Antibody variants against ribosomal protein bS20

A helical surface crowded with arginine and lysine poses a problem of chemical balance. Their charged tips can pair with carboxylates, but their long stems, like the leucines and alanines between them, offer nonpolar surface, and any charge buried there pays for the water it sheds. The site studied here presented this mixture on the small ribosomal subunit protein bS20 from Acidobacteriota, and the binder was an antibody Fv. All structures and outcomes were computed from models of the interface, and none was measured.

Target sequence: MANHKSAAKKAKQDIARRARNRAGKSRLRTELKKIRKLIQEGSSEAVTKLPAMYSLIDRSAKKGFIHQNAADRLKARLASHMPAAQ

Starting Fv: VH: EVQLVQSGAEVKEPGSSVKVSCKASGGSFSEDAFSWVRQAPGQGLEWMGVIDLLIGDENYAQKFQGRVTITADESTTTVYMELSSLRSDDTALYYCARRAERRVRPGHLLMNLDPWGQGTLVTVSS VL: AIRMTQSPSSLSASVGDRVTITCRASQSVYSHLNWYQQKPGKAPKVLIYGASNLQSGVPSRFSGSGSGTDFTLTISRLQPEDFATYYCQQGFLFISSFGGGTKVEIK

A model of the two together, with the target as the first chain:
Amino acid sequence: MANHKSAAKKAKQDIARRARNRAGKSRLRTELKKIRKLIQEGSSEAVTKLPAMYSLIDRSAKKGFIHQNAADRLKARLASHMPAAQ
Amino acid sequence: EVQLVQSGAEVKEPGSSVKVSCKASGGSFSEDAFSWVRQAPGQGLEWMGVIDLLIGDENYAQKFQGRVTITADESTTTVYMELSSLRSDDTALYYCARRAERRVRPGHLLMNLDPWGQGTLVTVSS
Amino acid sequence: AIRMTQSPSSLSASVGDRVTITCRASQSVYSHLNWYQQKPGKAPKVLIYGASNLQSGVPSRFSGSGSGTDFTLTISRLQPEDFATYYCQQGFLFISSFGGGTKVEIK
Repeated sequence: MANHKSAAKKAKQDIARRARNRAGKSRLRTELKKIRKLIQEGSSEAVTKLPAMYSLIDRSAKKGFIHQNAADRLKARLASHMPAAQ
Repeated sequence: EVQLVQSGAEVKEPGSSVKVSCKASGGSFSEDAFSWVRQAPGQGLEWMGVIDLLIGDENYAQKFQGRVTITADESTTTVYMELSSLRSDDTALYYCARRAERRVRPGHLLMNLDPWGQGTLVTVSS
Repeated sequence: AIRMTQSPSSLSASVGDRVTITCRASQSVYSHLNWYQQKPGKAPKVLIYGASNLQSGVPSRFSGSGSGTDFTLTISRLQPEDFATYYCQQGFLFISSFGGGTKVEIK
């Protein structure tokens, strides 16, 4: 009986954590779509926005929205599509 | 090594929908991306779209936008492609394929389609 | 959408011939260009990725070159098992497309 209240508290915390993680992933997807569109259009703005995009990816991994390995792969994908990488 | 096994052939009426499955084994499903490619009889390959499970994102060729939906079920490691409002020119062999990433040097990833499923024949009767 | 124009649509060649297939993109895809081989009744298989990188297990008589909009697949000494249809595919970003294909037939 001693852990009944702590089991309920953990379940509620788990629901809130999953919601924050979904919101964080959703924002990351939105920003990735924006920079990918700029790259596809050949816009030099993509290069300008790359440092900010890397920062968002790194923060997303630090907050646990994505795994560090996923963050590394996403950054490598973006770098591979930049004109300087070609 | 990844293997892709697709559902069996289907015969459909015009105006209906078809949902083809692609079961993946031997890889890290939740980190992979999967494309659908079709081939009409005697014709070339036509890219339809992709689902990227690493970030939970889908992209479709403009020709199929609004008619195609690609989904996944992580518990069964299965990818689905649903094509709606079928017409006779949708008769084709439908392939799923994994988008492989190749690191050729630090910071340089190249992507291709490897492996491919065996194909699913969808026939839309006239 | 990036349109891929592949030529020729077909060719006839003899064993031992040098075969060249070209692919042109409607805009730069940098080096994000792949080559596939397909035999009747089989799924395609990758030969070349990223314009010039040979896939593991593919014979060295296959080579790829080009960047930007113009790409070439070369078979230096055609073998009996090379009679097939070949496709280029641009893999730039997240929207892809294939060329129309080149059928290589025995002369």

Binder residues are labelled HC (heavy chain) or LC (light chain), and unlabelled residues belong to the target. Numbering runs sequentially along each chain and follows no antibody scheme. Each variant was built from and compared with the baseline, the best design up to that point.

In the starting model, HC Glu31, HC Asp52 and HC Glu101 formed salt bridges around Arg73 and Arg77, while HC Asp57 paired with Lys33 and Arg36. The light chain's CDR-L3 loop lay against Arg36, Ile39, Gln40 and His81.

Mutating HC arginine 103 to histidine gave a poorer predicted binder, and the baseline stayed. Neither side chain at this CDR-H3 position held a steady contact with the target, so the contacts did not explain the loss.

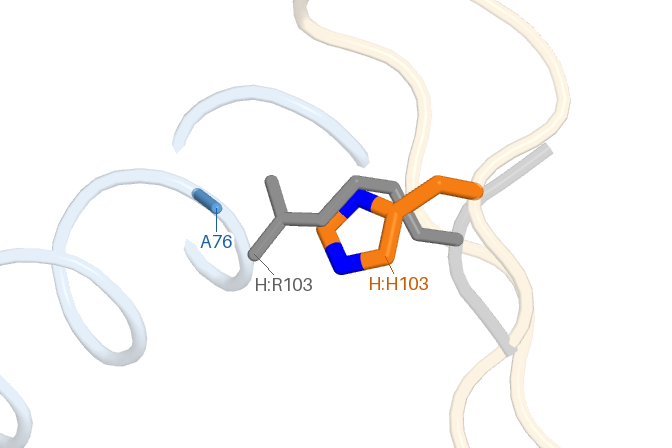
HC arginine 103 to histidine near the target's Ala76, with the old side chain in gray, the new one in orange and target residues in blue. Dashes in these pictures mark polar contacts in a single prediction; only those that persist from model to model count as bonds in the text.

LC serine 31 to leucine left predicted affinity about level and was not kept. The CDR-L1 serine had only grazed Gln86, and leucine found no lasting partner, so its extra nonpolar surface apparently went unused.

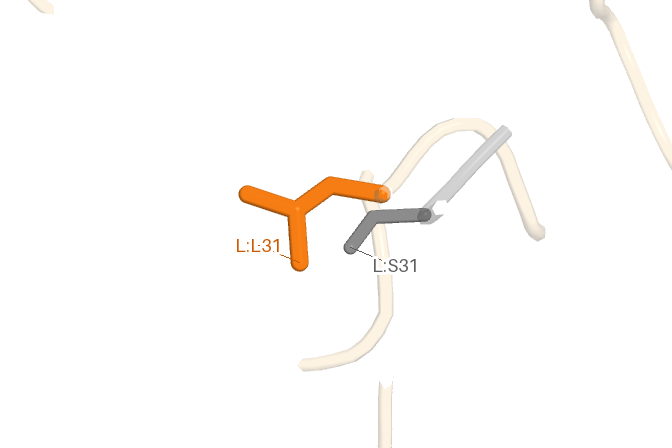
LC serine 31 to leucine, with no target residue near enough to be drawn.

With HC glutamate 31 changed to aspartate, the modelled interaction was much the same, and glutamate stayed. The shorter CDR-H1 side chain lost the salt bridge to Arg73, though the backbone hydrogen bond survived. That bridge may have mattered little because HC Glu101 also paired with Arg73.

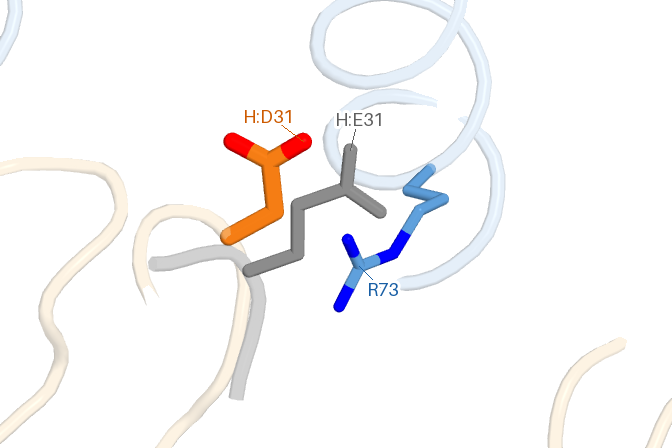
HC glutamate 31 to aspartate beside the target's Arg73.

HC aspartate 57 to isoleucine was predicted to impair binding and was dropped. The CDR-H2 aspartate had bridged to Lys33 and Arg36, whereas the variant could not be placed on the target with confidence, leaving its contacts unknown. A hydrocarbon side chain was presumably a poor substitute for an acid beside these positive charges.

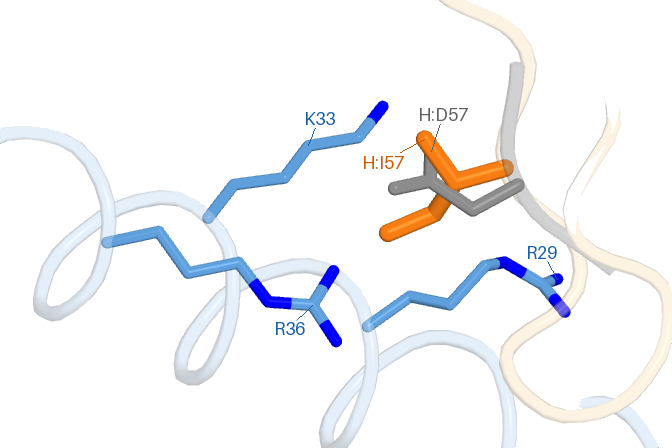
HC aspartate 57 to isoleucine, with the variant laid onto the earlier pose near the target's Arg29, Lys33 and Arg36.

Predicted affinity fell when LC phenylalanine 92 was mutated to valine, so phenylalanine remained. Its ring had rested against Ile39 and His81, and valine reached neither steadily. Neighboring contacts shifted too: LC Leu93 exchanged Ile39 for Arg77, LC Phe94 picked up Gln40, and LC His32 lost its packing against Ser80. Valine was probably too small to span this patch.

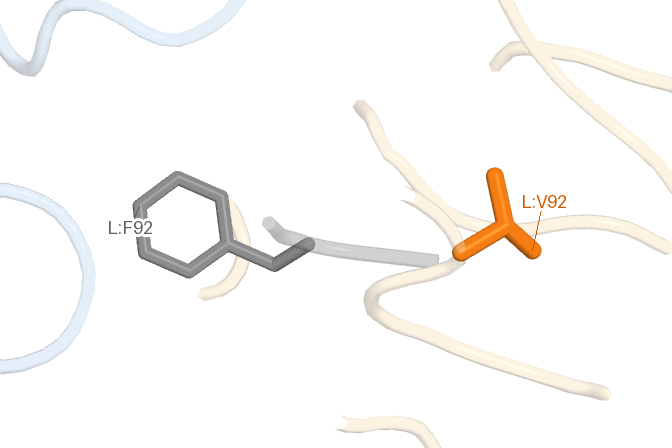
LC phenylalanine 92 to valine, with the old binder laid onto the new pose and no target residue close enough to show.

HC aspartate 57 to glutamate produced a better predicted binder, which became the baseline. Glutamate kept the salt bridge to Arg36 and lay against Lys33 instead of pairing with its charge. The added methylene plausibly let the acid meet the arginine more comfortably while offering some nonpolar contact.

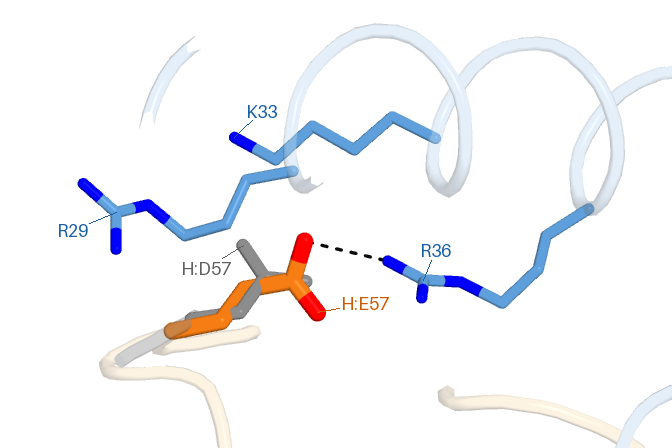
HC aspartate 57 to glutamate among the target's Arg29, Lys33 and Arg36.

When LC glycine 91 was changed to arginine, the modelled interaction got much weaker, and the mutation was discarded. Both residues merely brushed His81, and nearby LC Leu93 lost contact with Arg36. A bulky cation may have been hard to accommodate in this particular baseline, but the contacts did not account for so large a drop.

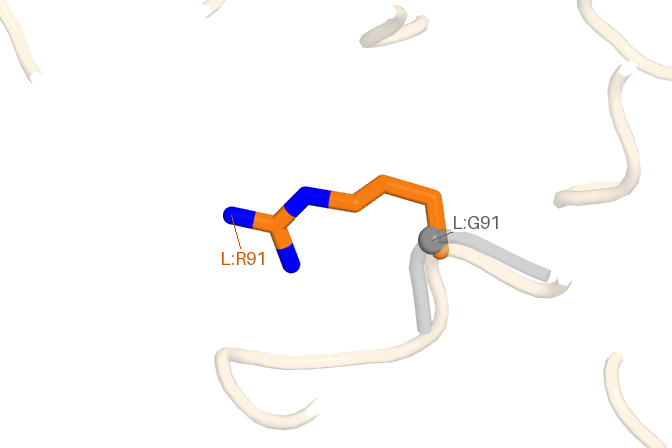
LC glycine 91 to arginine, with no target residue within drawing range.

One variant combined HC histidine 108 to tyrosine, HC methionine 111 to phenylalanine and LC phenylalanine 94 to isoleucine; predicted affinity hardly moved, and the set was not adopted. Where histidine had just skimmed Ser80, HC Tyr108 packed against Ser80, Ala85 and Gln86 and hydrogen-bonded to Gln86. HC Phe111 and LC Ile94 kept their predecessors' contacts with Arg77 and Arg36, respectively. New backbone hydrogen bonds appeared, but light-chain packing against Pro83, His81 and Arg36 thinned, so gains and losses may have cancelled.

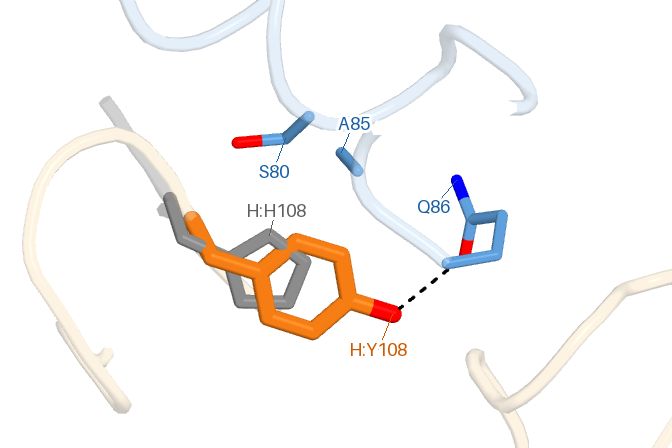
HC histidine 108 to tyrosine with the target's Ser80, Ala85 and Gln86.

HC glycine 107 to phenylalanine made no clear difference to predicted binding, and the baseline stood. Glycine had hovered near Ala76, Ala79 and Ser80, and the ring settled on Ala79, while LC Gln27 lost its hydrogen bond to the Gln40 backbone. There seemed to be room for bulk here, with little reward for it.

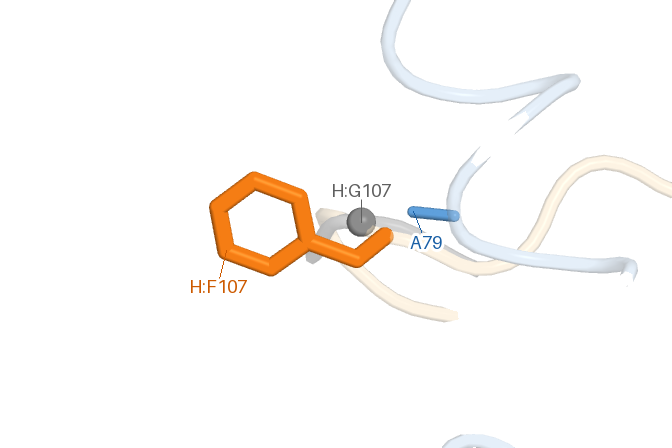
HC glycine 107 to phenylalanine next to the target's Ala79.

Changing HC leucine 54 to glutamate weakened the modelled interaction, so leucine was retained. This CDR-H2 residue had packed against Ala70, Arg73 and Leu74. Glutamate kept the Ala70 contact and traded the rest for salt bridges to Arg73 and Arg77, while HC Glu31 lost its backbone hydrogen bond to Arg73. Pairing with arginines that already had acidic partners probably did not repay the lost nonpolar packing.

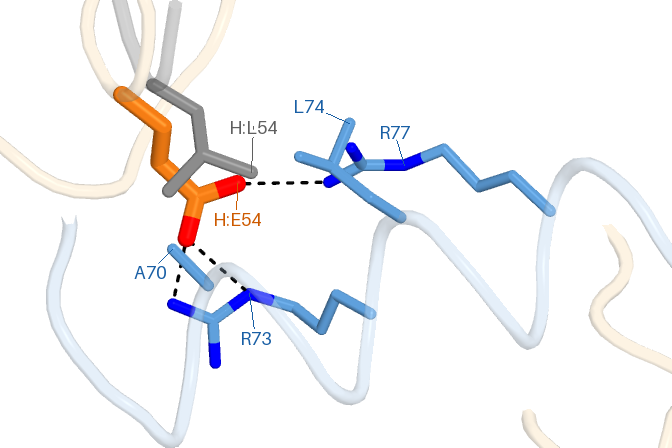
HC leucine 54 to glutamate amid the target's Ala70, Arg73, Leu74 and Arg77.

HC methionine 111 to isoleucine made a far poorer predicted binder and was rejected. Methionine had lain against Arg77, but isoleucine held no steady contact, and LC Leu93 came away from Arg36. Being shorter and branched close to the backbone, isoleucine likely lacked the reach that methionine and phenylalanine had shown.

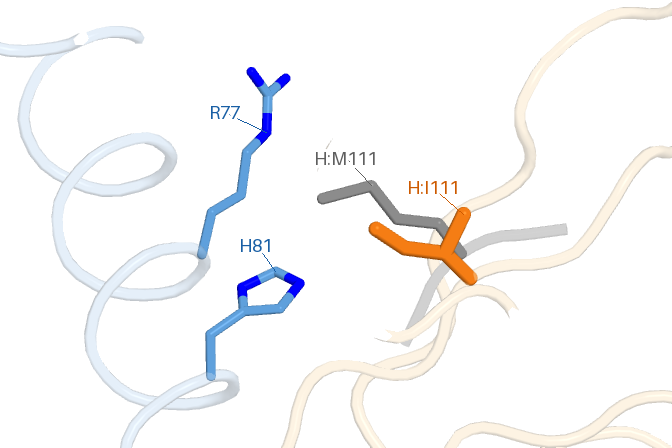
HC methionine 111 to isoleucine near the target's Arg77 and His81.

For LC phenylalanine 92 to isoleucine, predicted affinity fell steeply, and the baseline was unchanged. Isoleucine still met His81 but missed Ile39, and LC Leu93 lost Gln40, although HC Gly56 gained a backbone hydrogen bond to Arg29. Together with the valine result, this suggested that the patch needed the size or flat shape of the ring as well as nonpolar character.

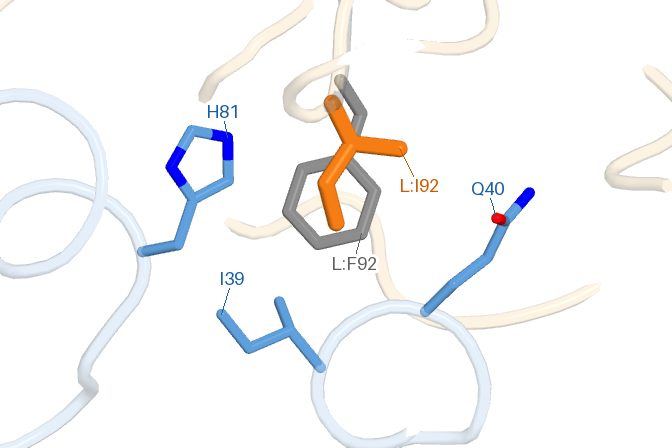
LC phenylalanine 92 to isoleucine facing the target's Ile39, Gln40 and His81.

On its own, HC histidine 108 to tyrosine was predicted to improve binding and was carried forward. In place of histidine's marginal contact with Ser80, tyrosine packed against Ser80 and Ala85 and hydrogen-bonded to Gln86. HC Arg105 also gained a hydrogen bond to the Ala85 backbone, and HC Glu57 met Arg29. A larger ring with a polar tip seemed well suited to the target's C-terminal end. Its companion mutations in the earlier combination had apparently masked the benefit.

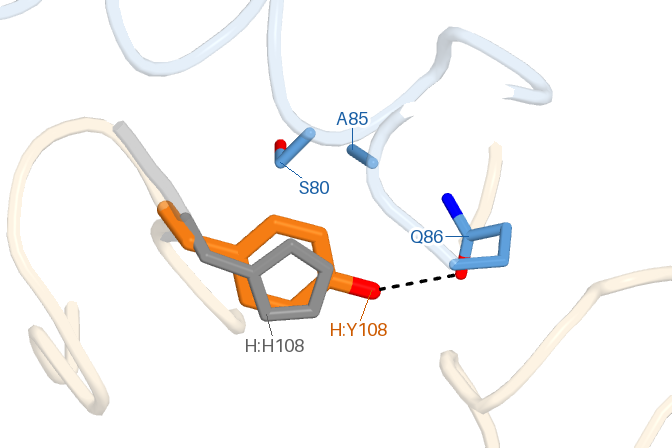
HC histidine 108 to tyrosine alongside the target's Ser80, Ala85 and Gln86.

HC glycine 107 to phenylalanine, HC methionine 111 to glutamate and LC phenylalanine 94 to isoleucine together strengthened the modelled interaction, and all three entered the baseline. HC Glu111 preserved the packing against Arg77 and added a salt bridge to it. HC Phe107 made only glancing contact, as glycine had, and LC Ile94 kept Arg36 but gave up Arg77. Elsewhere, HC Ile55 gained packing against Leu32, and HC Leu109 against Arg77. Glutamate's mix of reach and charge was a plausible contributor, but no variant isolated it, so the gain belonged to the set.

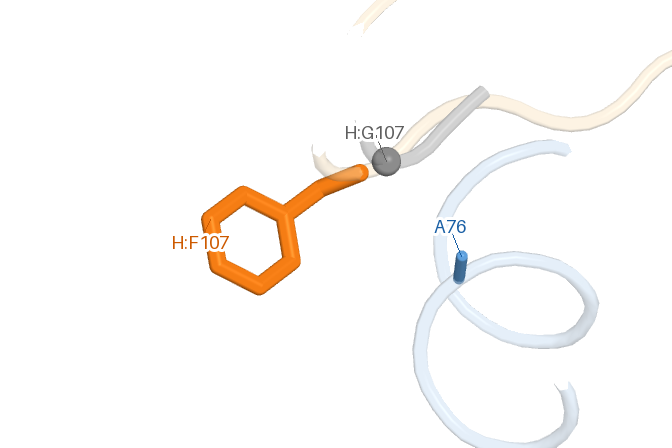
HC glycine 107 to phenylalanine close to the target's Ala76.

HC phenylalanine 107 to leucine was an equally good predicted binder, near enough, and phenylalanine stayed. Leucine grazed Ala76, Ala79 and Ser80, as the ring had, along with the target's Tyr54. The position again appeared to bear little of the interface.

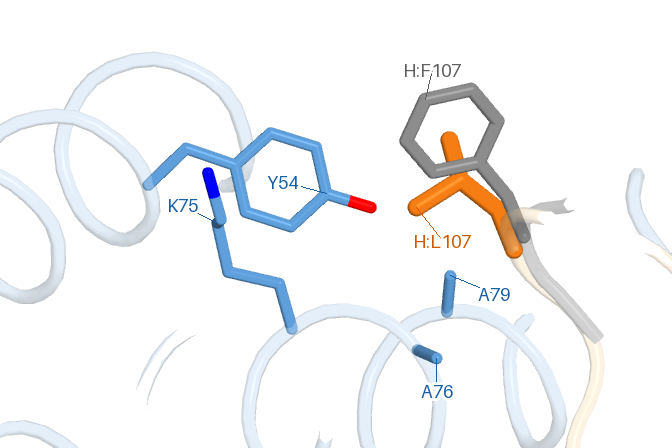
HC phenylalanine 107 to leucine near the target's Tyr54, Lys75, Ala76 and Ala79.

Combining HC serine 28 to threonine, HC glutamate 57 to aspartate and HC asparagine 112 to phenylalanine left the modelled interaction about as strong, and none was kept. HC positions 28 and 112 had no steady target contact before or after. HC Asp57 still bridged to Arg36 but packed against Lys33 instead of Arg29, and HC Asp52 switched its salt bridge from Arg77 to Arg36. Glutamate's earlier advantage may have depended on its surroundings or been offset by the other mutations.

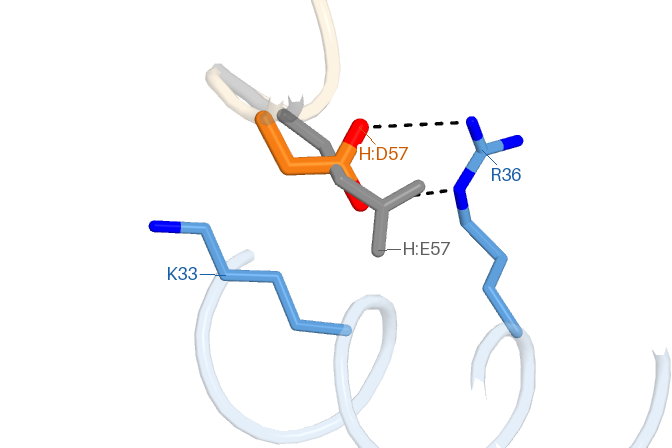
HC glutamate 57 to aspartate by the target's Lys33 and Arg36, with the old binder laid onto the new pose.

LC glycine 91 to arginine, made on this later baseline, had little effect on predicted affinity and was not adopted. Arginine again only brushed His81, and HC Glu31 lost its backbone hydrogen bond to Arg73. The earlier heavy penalty thus seemed to depend on the rest of the binder, though the contacts did not reveal how.

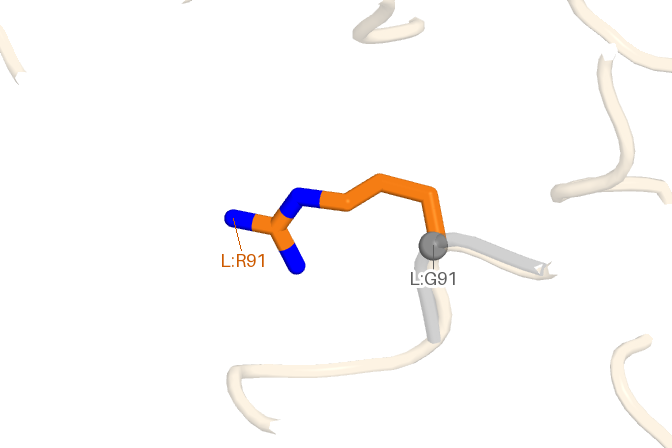
LC glycine 91 to arginine, with no target residue lying close enough to appear.

With HC leucine 54 to arginine, HC isoleucine 55 to phenylalanine and HC tyrosine 108 to valine, predicted affinity dropped sharply, and the baseline held. The original residues had engaged Ala70, Arg29 and Leu32, and the C-terminal end, respectively, while the variant yielded no trustworthy pose. Added positive charge near Arg73, crowding near Leu32 and loss of the tyrosine's contacts were all possible causes and could not be separated.

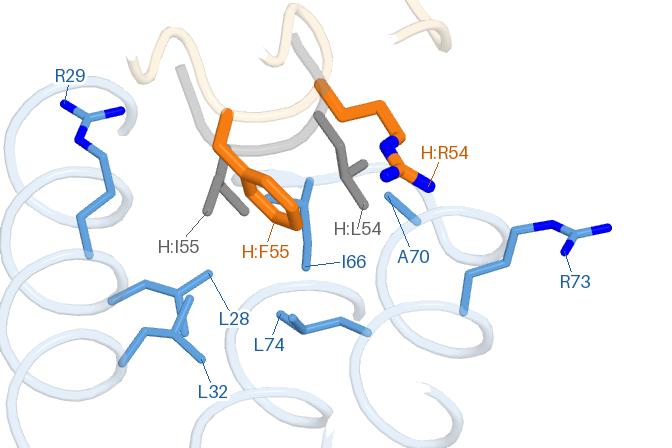
HC leucine 54 to arginine and HC isoleucine 55 to phenylalanine, with the target's Leu28, Arg29, Leu32, Ile66, Ala70, Arg73 and Leu74.

The best design overall carried HC Glu57, HC Phe107, HC Tyr108, HC Glu111 and LC Ile94. It was a far better predicted binder than the starting Fv, and its interface was modelled with confidence.

Final design: VH: EVQLVQSGAEVKEPGSSVKVSCKASGGSFSEDAFSWVRQAPGQGLEWMGVIDLLIGEENYAQKFQGRVTITADESTTTVYMELSSLRSDDTALYYCARRAERRVRPFYLLENLDPWGQGTLVTVSS VL: AIRMTQSPSSLSASVGDRVTITCRASQSVYSHLNWYQQKPGKAPKVLIYGASNLQSGVPSRFSGSGSGTDFTLTISRLQPEDFATYYCQQGFLIISSFGGGTKVEIK

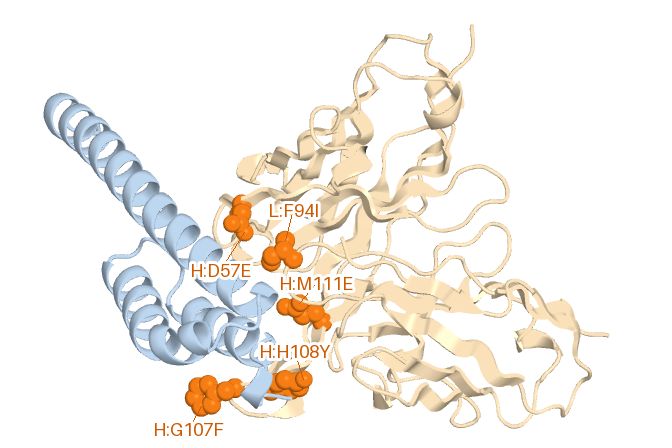
The final complex, with the target in pale blue, the binder in pale orange and the side chains that differ from the start as orange spheres.

Against this target, the predictions favored acids placed where they could meet the arginines without displacing nonpolar packing. That meant an acid at HC 57 for Arg36, with glutamate ahead when tested alone, and a long side chain at HC 111 for Arg77, glutamate in the best design. HC Asp52 and HC Glu101 also paired with Arg77, and the latter with Arg73, though neither was varied. The models further favored leucine at HC 54 by Ala70, phenylalanine at LC 92 across Ile39 and His81, and tyrosine at HC 108 against Ser80, Ala85 and Gln86. HC 107 and LC 31 tolerated the changes tried.

The predictions argued against charge at HC 54, isoleucine at HC 57 or HC 111, and smaller branched side chains at LC 92. Replacing HC Arg103 with histidine or introducing arginine at LC 91 offered no predicted gain and could be costly, even though neither position made firm contact with the target.